Side-Chain Substitutions in a Nanobody Against a SPOR Domain Protein

The starting design was a 123-residue nanobody, modelled with its CDR3 loop lying across the β-strands of a SPOR domain-containing protein from Rhodobacterales and its CDR1 beside a neighbouring helix and loop. All structures and binding outcomes described here were computed, and none was measured.

Target sequence: MKASLSAEDAAVTAAIDAVSRQLSAAVTREVPADTIPKGTRLVQLGAFDSPEIAREQWDKLNRRFAVYLGSKDRVVQKATSGGRVFYRLRAMGFEDIADARRFCSALVSEKADCIPVVTR

Starting nanobody sequence: QVQLVESGGGLVQAGGSLRLSCAASGRTDYVKTMGWFRQAPGKERESVAAIRWSDGRTHYADSVKGRFTISRDNSKNTVYLQMNSLKPEDTAVYYCAATHLSRHLGEEDYLYWGQGTQVTVSS

This is the structural model for those sequences.
Amino acid sequence: MKASLSAEDAAVTAAIDAVSRQLSAAVTREVPADTIPKGTRLVQLGAFDSPEIAREQWDKLNRRFAVYLGSKDRVVQKATSGGRVFYRLRAMGFEDIADARRFCSALVSEKADCIPVVTR
Amino acid sequence: QVQLVESGGGLVQAGGSLRLSCAASGRTDYVKTMGWFRQAPGKERESVAAIRWSDGRTHYADSVKGRFTISRDNSKNTVYLQMNSLKPEDTAVYYCAATHLSRHLGEEDYLYWGQGTQVTVSS
């Protein structure tokens, strides 16, 4: 009786891929906004009333968009507008503007907020 | 992708009124927030007003609160800025802007920009 090695190999490969994605999502690196070089290509995923809410949104987005977001660094940037303090949620790890635009096109097509930005 | 065309700028006496319009066309179904910015000569471009498309929530710069009103017409994909009690300090090029973000903070939060319309307030 011959055992099918290709079916077992496919299942092992899928399990390895799933574990790899889980490990990437579970290890979120956060980069302090004030350390990011001027001219760095980022994307903005939203703005929130506290850094804790921004980080909760990151985790939600990362579960939904793990293929895109799992390799990116989280950035939480404090900002002030109209006398009110907000926290921008951004992602870092884009090679160029085209890379950031492709990322945002994927999220926007699924009704998620996203714009490409550049640090100043 | 999204084109914005401003109109309604011009010359007006201090104390007067002017209404700006911004017509949006193209892929407007993904636009979530629209706003107005202005830039006076030698100054940085600044936010004036913003409106969220889904619920009409608005934001205003302190310098224009009580004098300017942003509004929208969903049937025309058009945003308006009603400017009352105009001052010489309001003289600037006014830009319409749009974004895929549900929350406005400032200039860097906007993707699409109009060409601008000049507003000049004489004393």

Residues are numbered sequentially along each chain. In CDR1, Y30 rested on the target's V108, while K32 formed a salt bridge with its D113 and a hydrogen bond to its K111 backbone. In CDR3, H100, L101 and L111 gathered around the target's I115, S102 hydrogen-bonded to D113, and L105 lay over A47, S81, F86 and R88. The nanobody's R103 paired with the target's D49, and its E108 and D109 with the target's R88. Each mutant was compared with its parent, the best design up to that point.

1. The mutant combining Y30I, H100N and H104F had about the same predicted affinity as the parent, which was retained. In CDR1, isoleucine kept the contact with the target's V108. In CDR3, asparagine at 100 still met the target's I115 but no longer reached V108, and neither residue at 104 made a steady contact. The nanobody's R103 also lost the target's F86, and L105 lost S81. Gains and losses may have cancelled, but the three effects could not be separated.

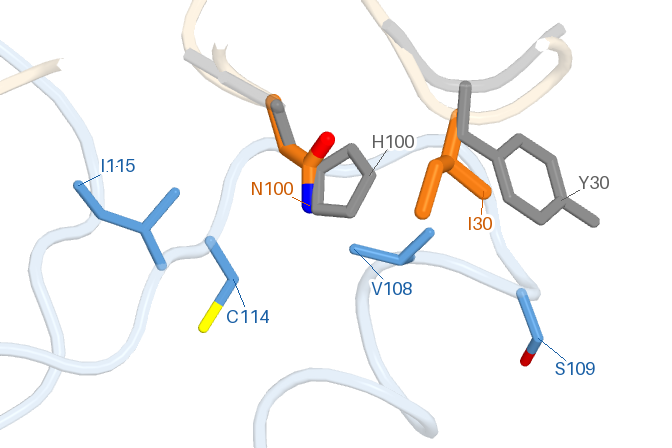
H100N and Y30I near the target's V108, C114 and I115, with old side chains in gray, new ones in orange and target residues in blue. Each close-up shows one of several predicted models, with close polar atoms joined by dashes; only those that persist from model to model count as bonds in the text.

2. Together, R57S, E107D and Y110F were predicted to improve binding, and this mutant became the parent. Position 57, in CDR2, had no steady contact before or after. In CDR3, residue 107 only grazed the target's R120 and residue 110 its I115, whichever side chains were present. The contacts therefore did not explain the gain, and no single substitution could be credited.

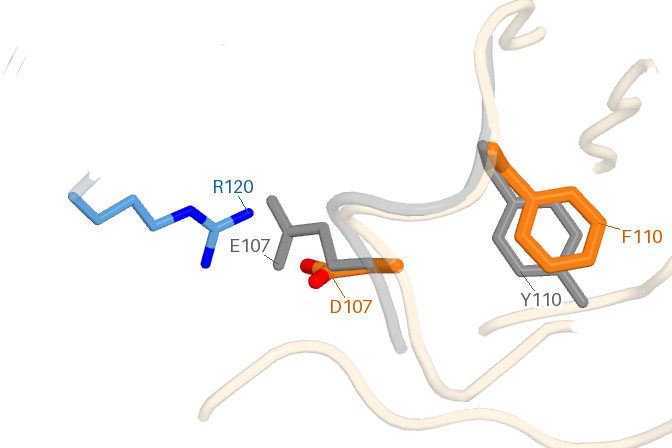
E107D and Y110F, with the target's R120.

3. Y30I, made on its own, gave a better predicted binder and was carried forward. The tyrosine had lain against V108 and S109 of the target, whereas isoleucine touched only V108, a helix residue. A more compact side chain may have fitted this spot more easily than an aromatic ring, even though it reached less of the target.

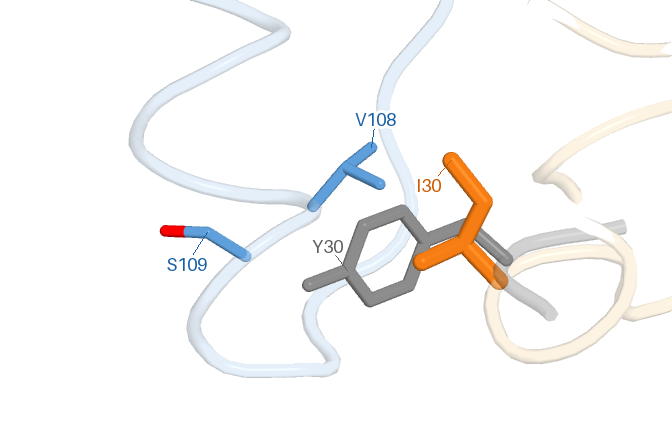
Y30I beside the target's V108 and S109.

4. With I30L, L101D and L105G, predicted affinity was far lower, and the parent was kept. Leucine at 30 scarcely reached the target's V108. L101 had nestled among the target's Q44, D113, C114 and I115; aspartate instead met G46 and hydrogen-bonded to the A47 backbone, with its negative charge close to D113. Glycine at 105 kept a backbone bond to the target's S81 but lost the leucine's packing. The nanobody shifted, gaining contacts elsewhere while K32 and S102 lost hydrogen bonds to the target's K111 and D113, respectively. Charge repulsion and lost nonpolar contact were both plausible causes.

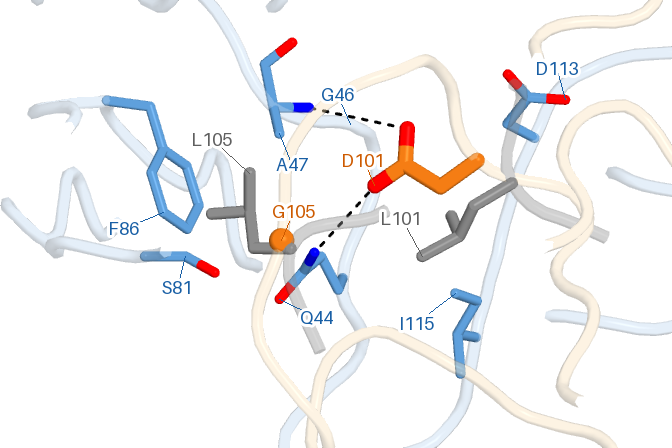
L101D and L105G among the target's Q44, G46, A47, S81, F86, D113 and I115.

5. The combination of D29S, L101I and E108G was expected to reduce affinity greatly and was discarded. No reliable complex could be modelled, so the new contacts were unknown. In the parent, D29 had only brushed the target's K111, but L101 had sat against I115 and its neighbours, and E108 had formed a salt bridge with R88. Branching close to the backbone at 101, or lost charge and added flexibility at 108, might have been responsible.

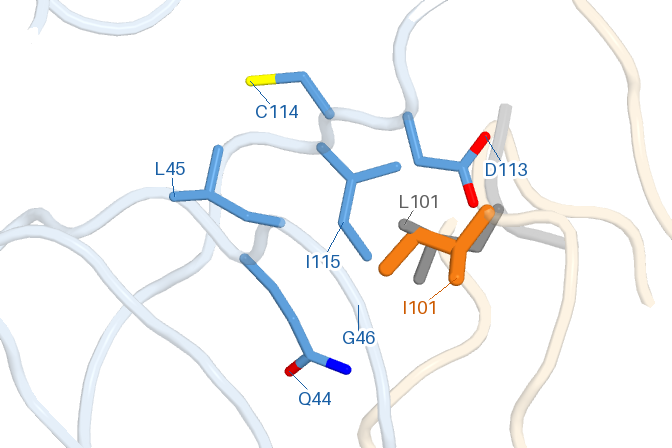
L101I with the target's Q44, G46, D113, C114 and I115.

6. L101I, R103W and L111Q together made a far poorer predicted binder, leaving the parent in place. Again the placement on the target was uncertain. Tryptophan could not reproduce the salt bridge from R103 to the target's D49, and glutamine replaced a leucine that had covered the target's nonpolar I115 and P116. L101I was shared with the previous mutant, which made it suspect without isolating its effect.

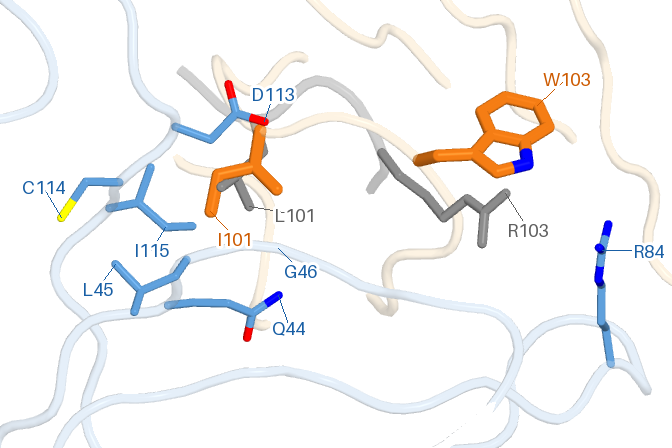
L101I and R103W, with target residues including Q44, R84, D113 and I115.

7. H104P was expected to enhance affinity, and it was adopted into the parent. Neither histidine nor proline at this CDR3 position made a steady contact with the target, so direct interactions offered no explanation. Proline restricts backbone rotation, and it may have helped hold the loop in a shape that presented the flanking R103 and L105 to the target.

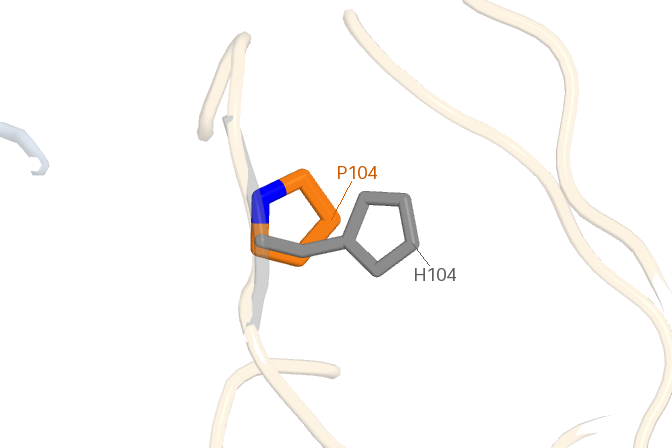
H104P, with no target residue close enough to be drawn.

8. L105V was predicted to impair binding and was not kept. Leucine had spanned A47, S81, F86 and R88 on the target's strands. The shorter valine lay against F86 alone, and the backbone hydrogen bond moved from S81 to R88. The nanobody's R103 also came near the like-charged R84 of the target. Valine apparently lacked the reach to fill this site.

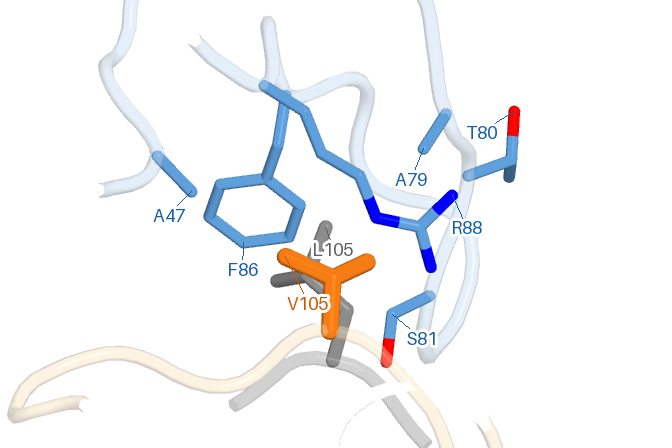
L105V with the target's A47, S81, F86 and R88.

9. L105Y also lowered predicted affinity, so leucine stayed. Tyrosine reached the target's A47, S81 and F86 but no longer packed against R88, to which the backbone bond again switched. The nanobody's R103 gained a hydrogen bond to the target's A47 backbone and lost contact with F86. Since both a smaller and a larger residue fared worse, shape seemed to matter more than bulk.

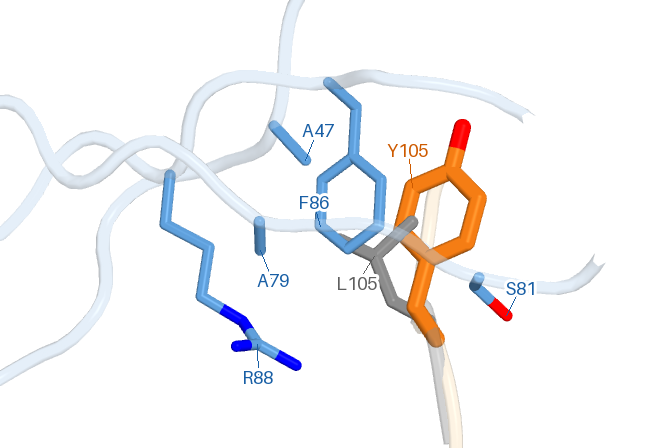
L105Y with the target's A47, A79, S81, F86 and R88.

10. D109F produced a much poorer predicted binder and was rejected. The CDR3 aspartate had hydrogen-bonded to Q44 and formed a salt bridge with R88, both on the target's strands. Phenylalanine could provide neither interaction, and no dependable binding pose emerged. The loss of a carboxylate beside these polar partners was a likely cause, perhaps compounded by the size of the ring.

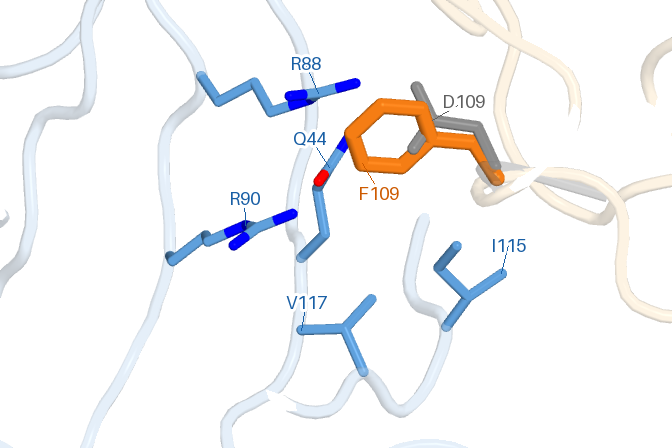
D109F laid onto the parent's pose, near the target's Q44, R88, R90 and I115.

11. D109E left predicted affinity essentially unchanged, and the parent kept its aspartate. Glutamate preserved the hydrogen bond to the target's Q44 and the salt bridge with R88, while its longer chain added packing against Q44 and I115. Those additions brought no clear benefit, suggesting that the carboxylate was the important feature and that its exact reach could vary.

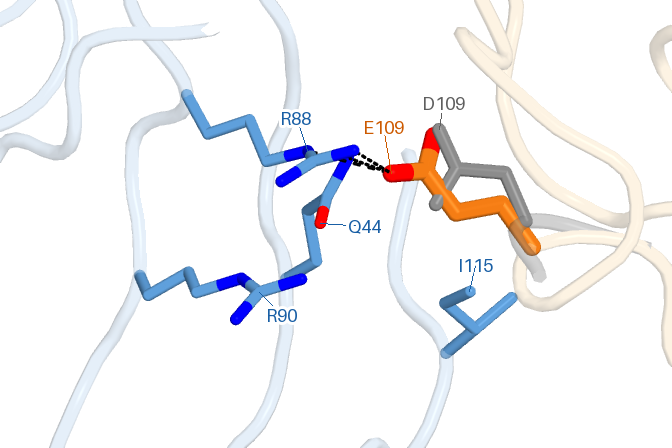
D109E with the target's Q44, R88, R90 and I115.

12. The E108D mutant was neither a better nor a poorer predicted binder and did not replace the parent. By this stage, E108 in CDR3 formed salt bridges with both R88 and R120 of the target. The shorter aspartate kept only the one with R120. Losing the other may have been tolerable because the nanobody's D109 still paired with R88.

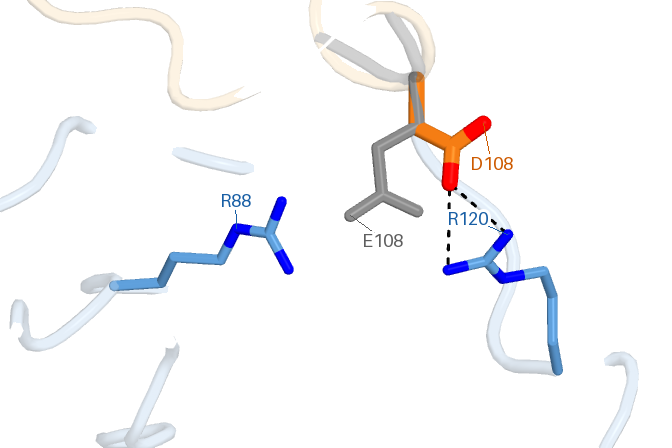
E108D with the target's R88 and R120.

13. K32I was predicted to impair binding severely and was set aside. The CDR1 lysine had engaged a target loop in two ways, through a salt bridge with D113 and a hydrogen bond to the backbone of K111. Isoleucine, shorter and wholly nonpolar, made no lasting contact. The size of the loss suggested that lysine's amino group was an important anchor.

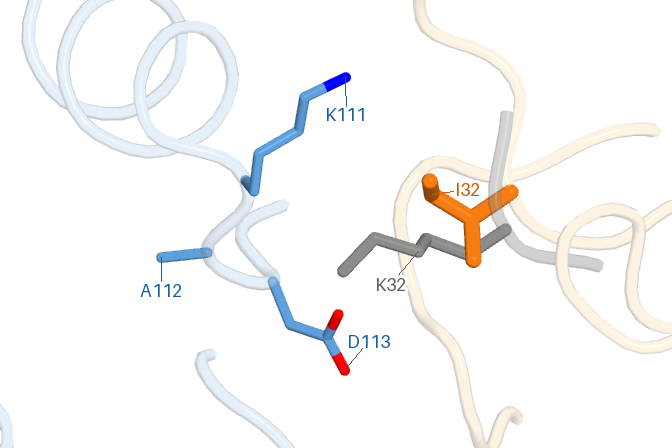
K32I beside the target's K111, A112 and D113.

14. For D109W, predicted affinity was far lower, and the parent stood. As with phenylalanine, no trustworthy complex was obtained. Tryptophan can donate a hydrogen bond, but it is bulky and has no negative charge to offer the target's R88. The result supported the inference that the site beside the target's Q44 and R88 suited a small or medium acidic residue.

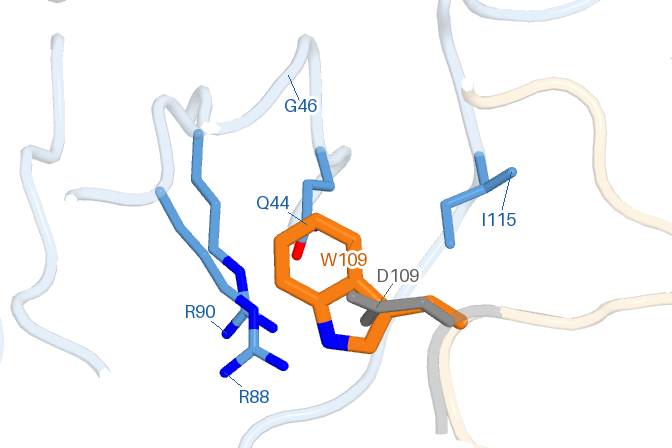
D109W laid onto the parent's pose, near the target's Q44, G46, R88, R90 and I115.

15. L105G, now made alone, was expected to reduce affinity sharply and was not retained. Glycine made only glancing contact with the target's A47, S81, R84 and F86. The nanobody's R103 gained contacts with the target's A47 backbone and F48, but lost F86 and its salt bridge with D49. Leucine thus appeared both to cover the strands and to help position its neighbour. Removing it could account for much of the loss in mutant 4.

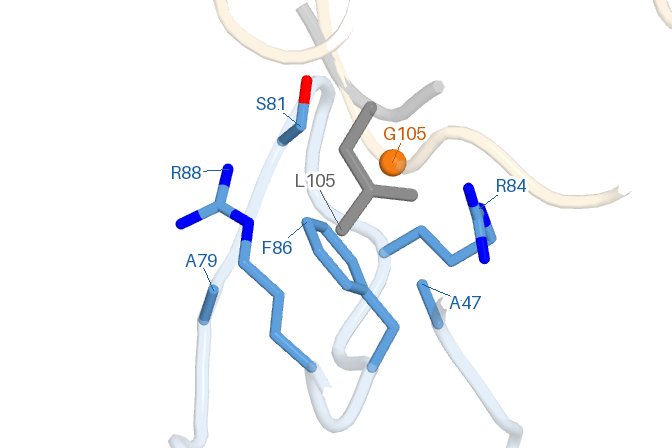
L105G with the target's A47, S81, R84, F86 and R88.

16. K32N gave a poorer predicted binder, so lysine remained. Asparagine hydrogen-bonded to the target's D113 but supplied neither the salt bridge nor the bond to the K111 backbone. The penalty was smaller than with isoleucine, consistent with a neutral polar group recovering part of what the longer, charged lysine provided.

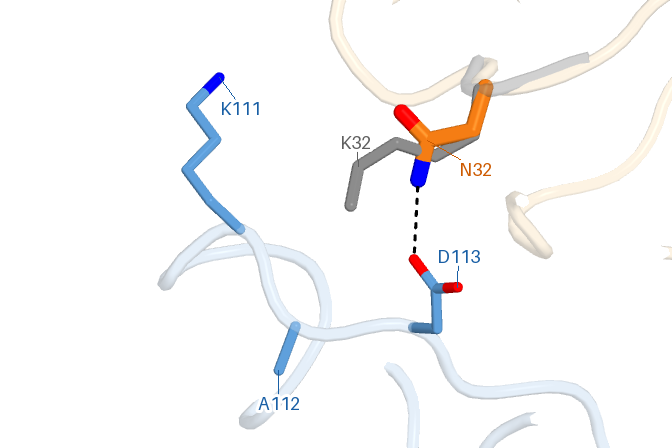
K32N beside the target's K111, A112 and D113.

17. D29G had no appreciable effect on predicted affinity and was not carried forward. This CDR1 aspartate had made only marginal contact with the target's K111, and glycine made no steady contact at all. Despite the opposite charges, the pair seemed to have contributed little.

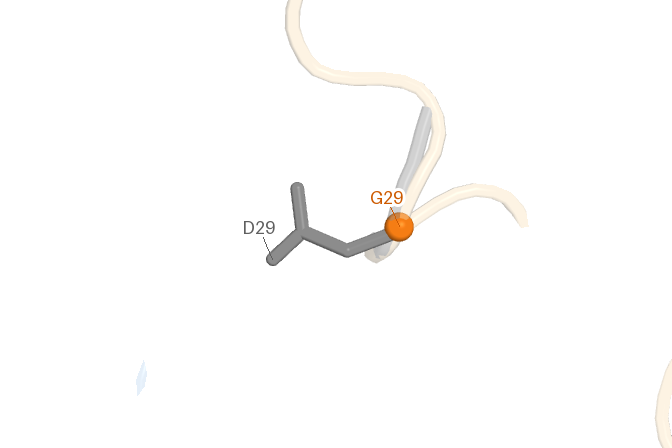
D29G, with no target residue near enough to be drawn.

18. With I30D, predicted affinity stayed about level, and the parent was unchanged. Aspartate still lay against the target's V108 and added a salt bridge with K111, while the nanobody's E108 gained packing against the target's R88. The new charge pair may have offset the loss of nonpolar surface. Position 30 evidently did not require a hydrophobic residue.

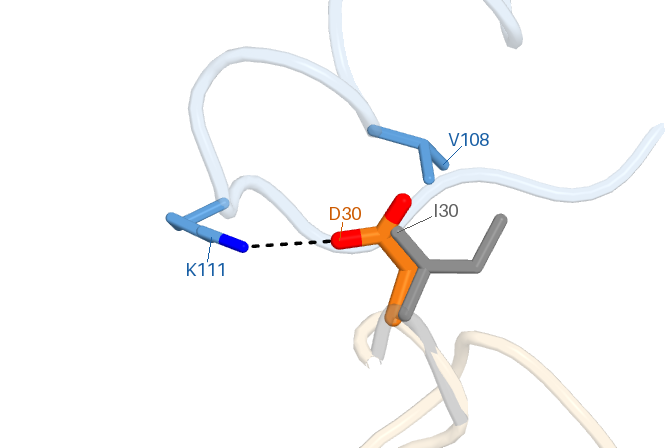
I30D with the target's V108 and K111.

The best design overall was mutant 7, which carried Y30I, R57S, H104P, E107D and Y110F. It was a far better predicted binder than the starting design, and its interface was modelled with confidence.

Final nanobody sequence: QVQLVESGGGLVQAGGSLRLSCAASGRTDIVKTMGWFRQAPGKERESVAAIRWSDGSTHYADSVKGRFTISRDNSKNTVYLQMNSLKPEDTAVYYCAATHLSRPLGDEDFLYWGQGTQVTVSS

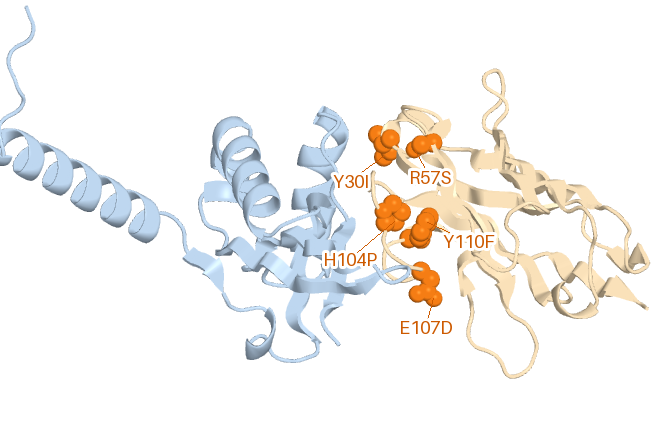
The whole final complex, with the target in pale blue, the nanobody in pale orange and the side chains that differ from the start as orange spheres.

Against this target, the predictions favored three anchors on the nanobody: lysine at 32 for the target's D113 and K111 backbone, leucine at 105 for the surface formed by A47, S81, F86 and R88, and either acidic residue at 109 for Q44 and R88. They argued against uncharged replacements at 32, smaller or aromatic residues at 105, and aromatic rings at 109.

The best model also kept H100, L101 and L111 around the target's I115, S102 bonded to its D113, and R103 paired with its D49. None of these nanobody positions was changed alone, so the case for preserving them was less direct, although every mutant altered at 101 was a far poorer predicted binder. Around this core, the predictions favored a compact isoleucine or aspartate at 30 and proline at 104, accepted either acidic residue at 108, and showed little need for a side chain at 29.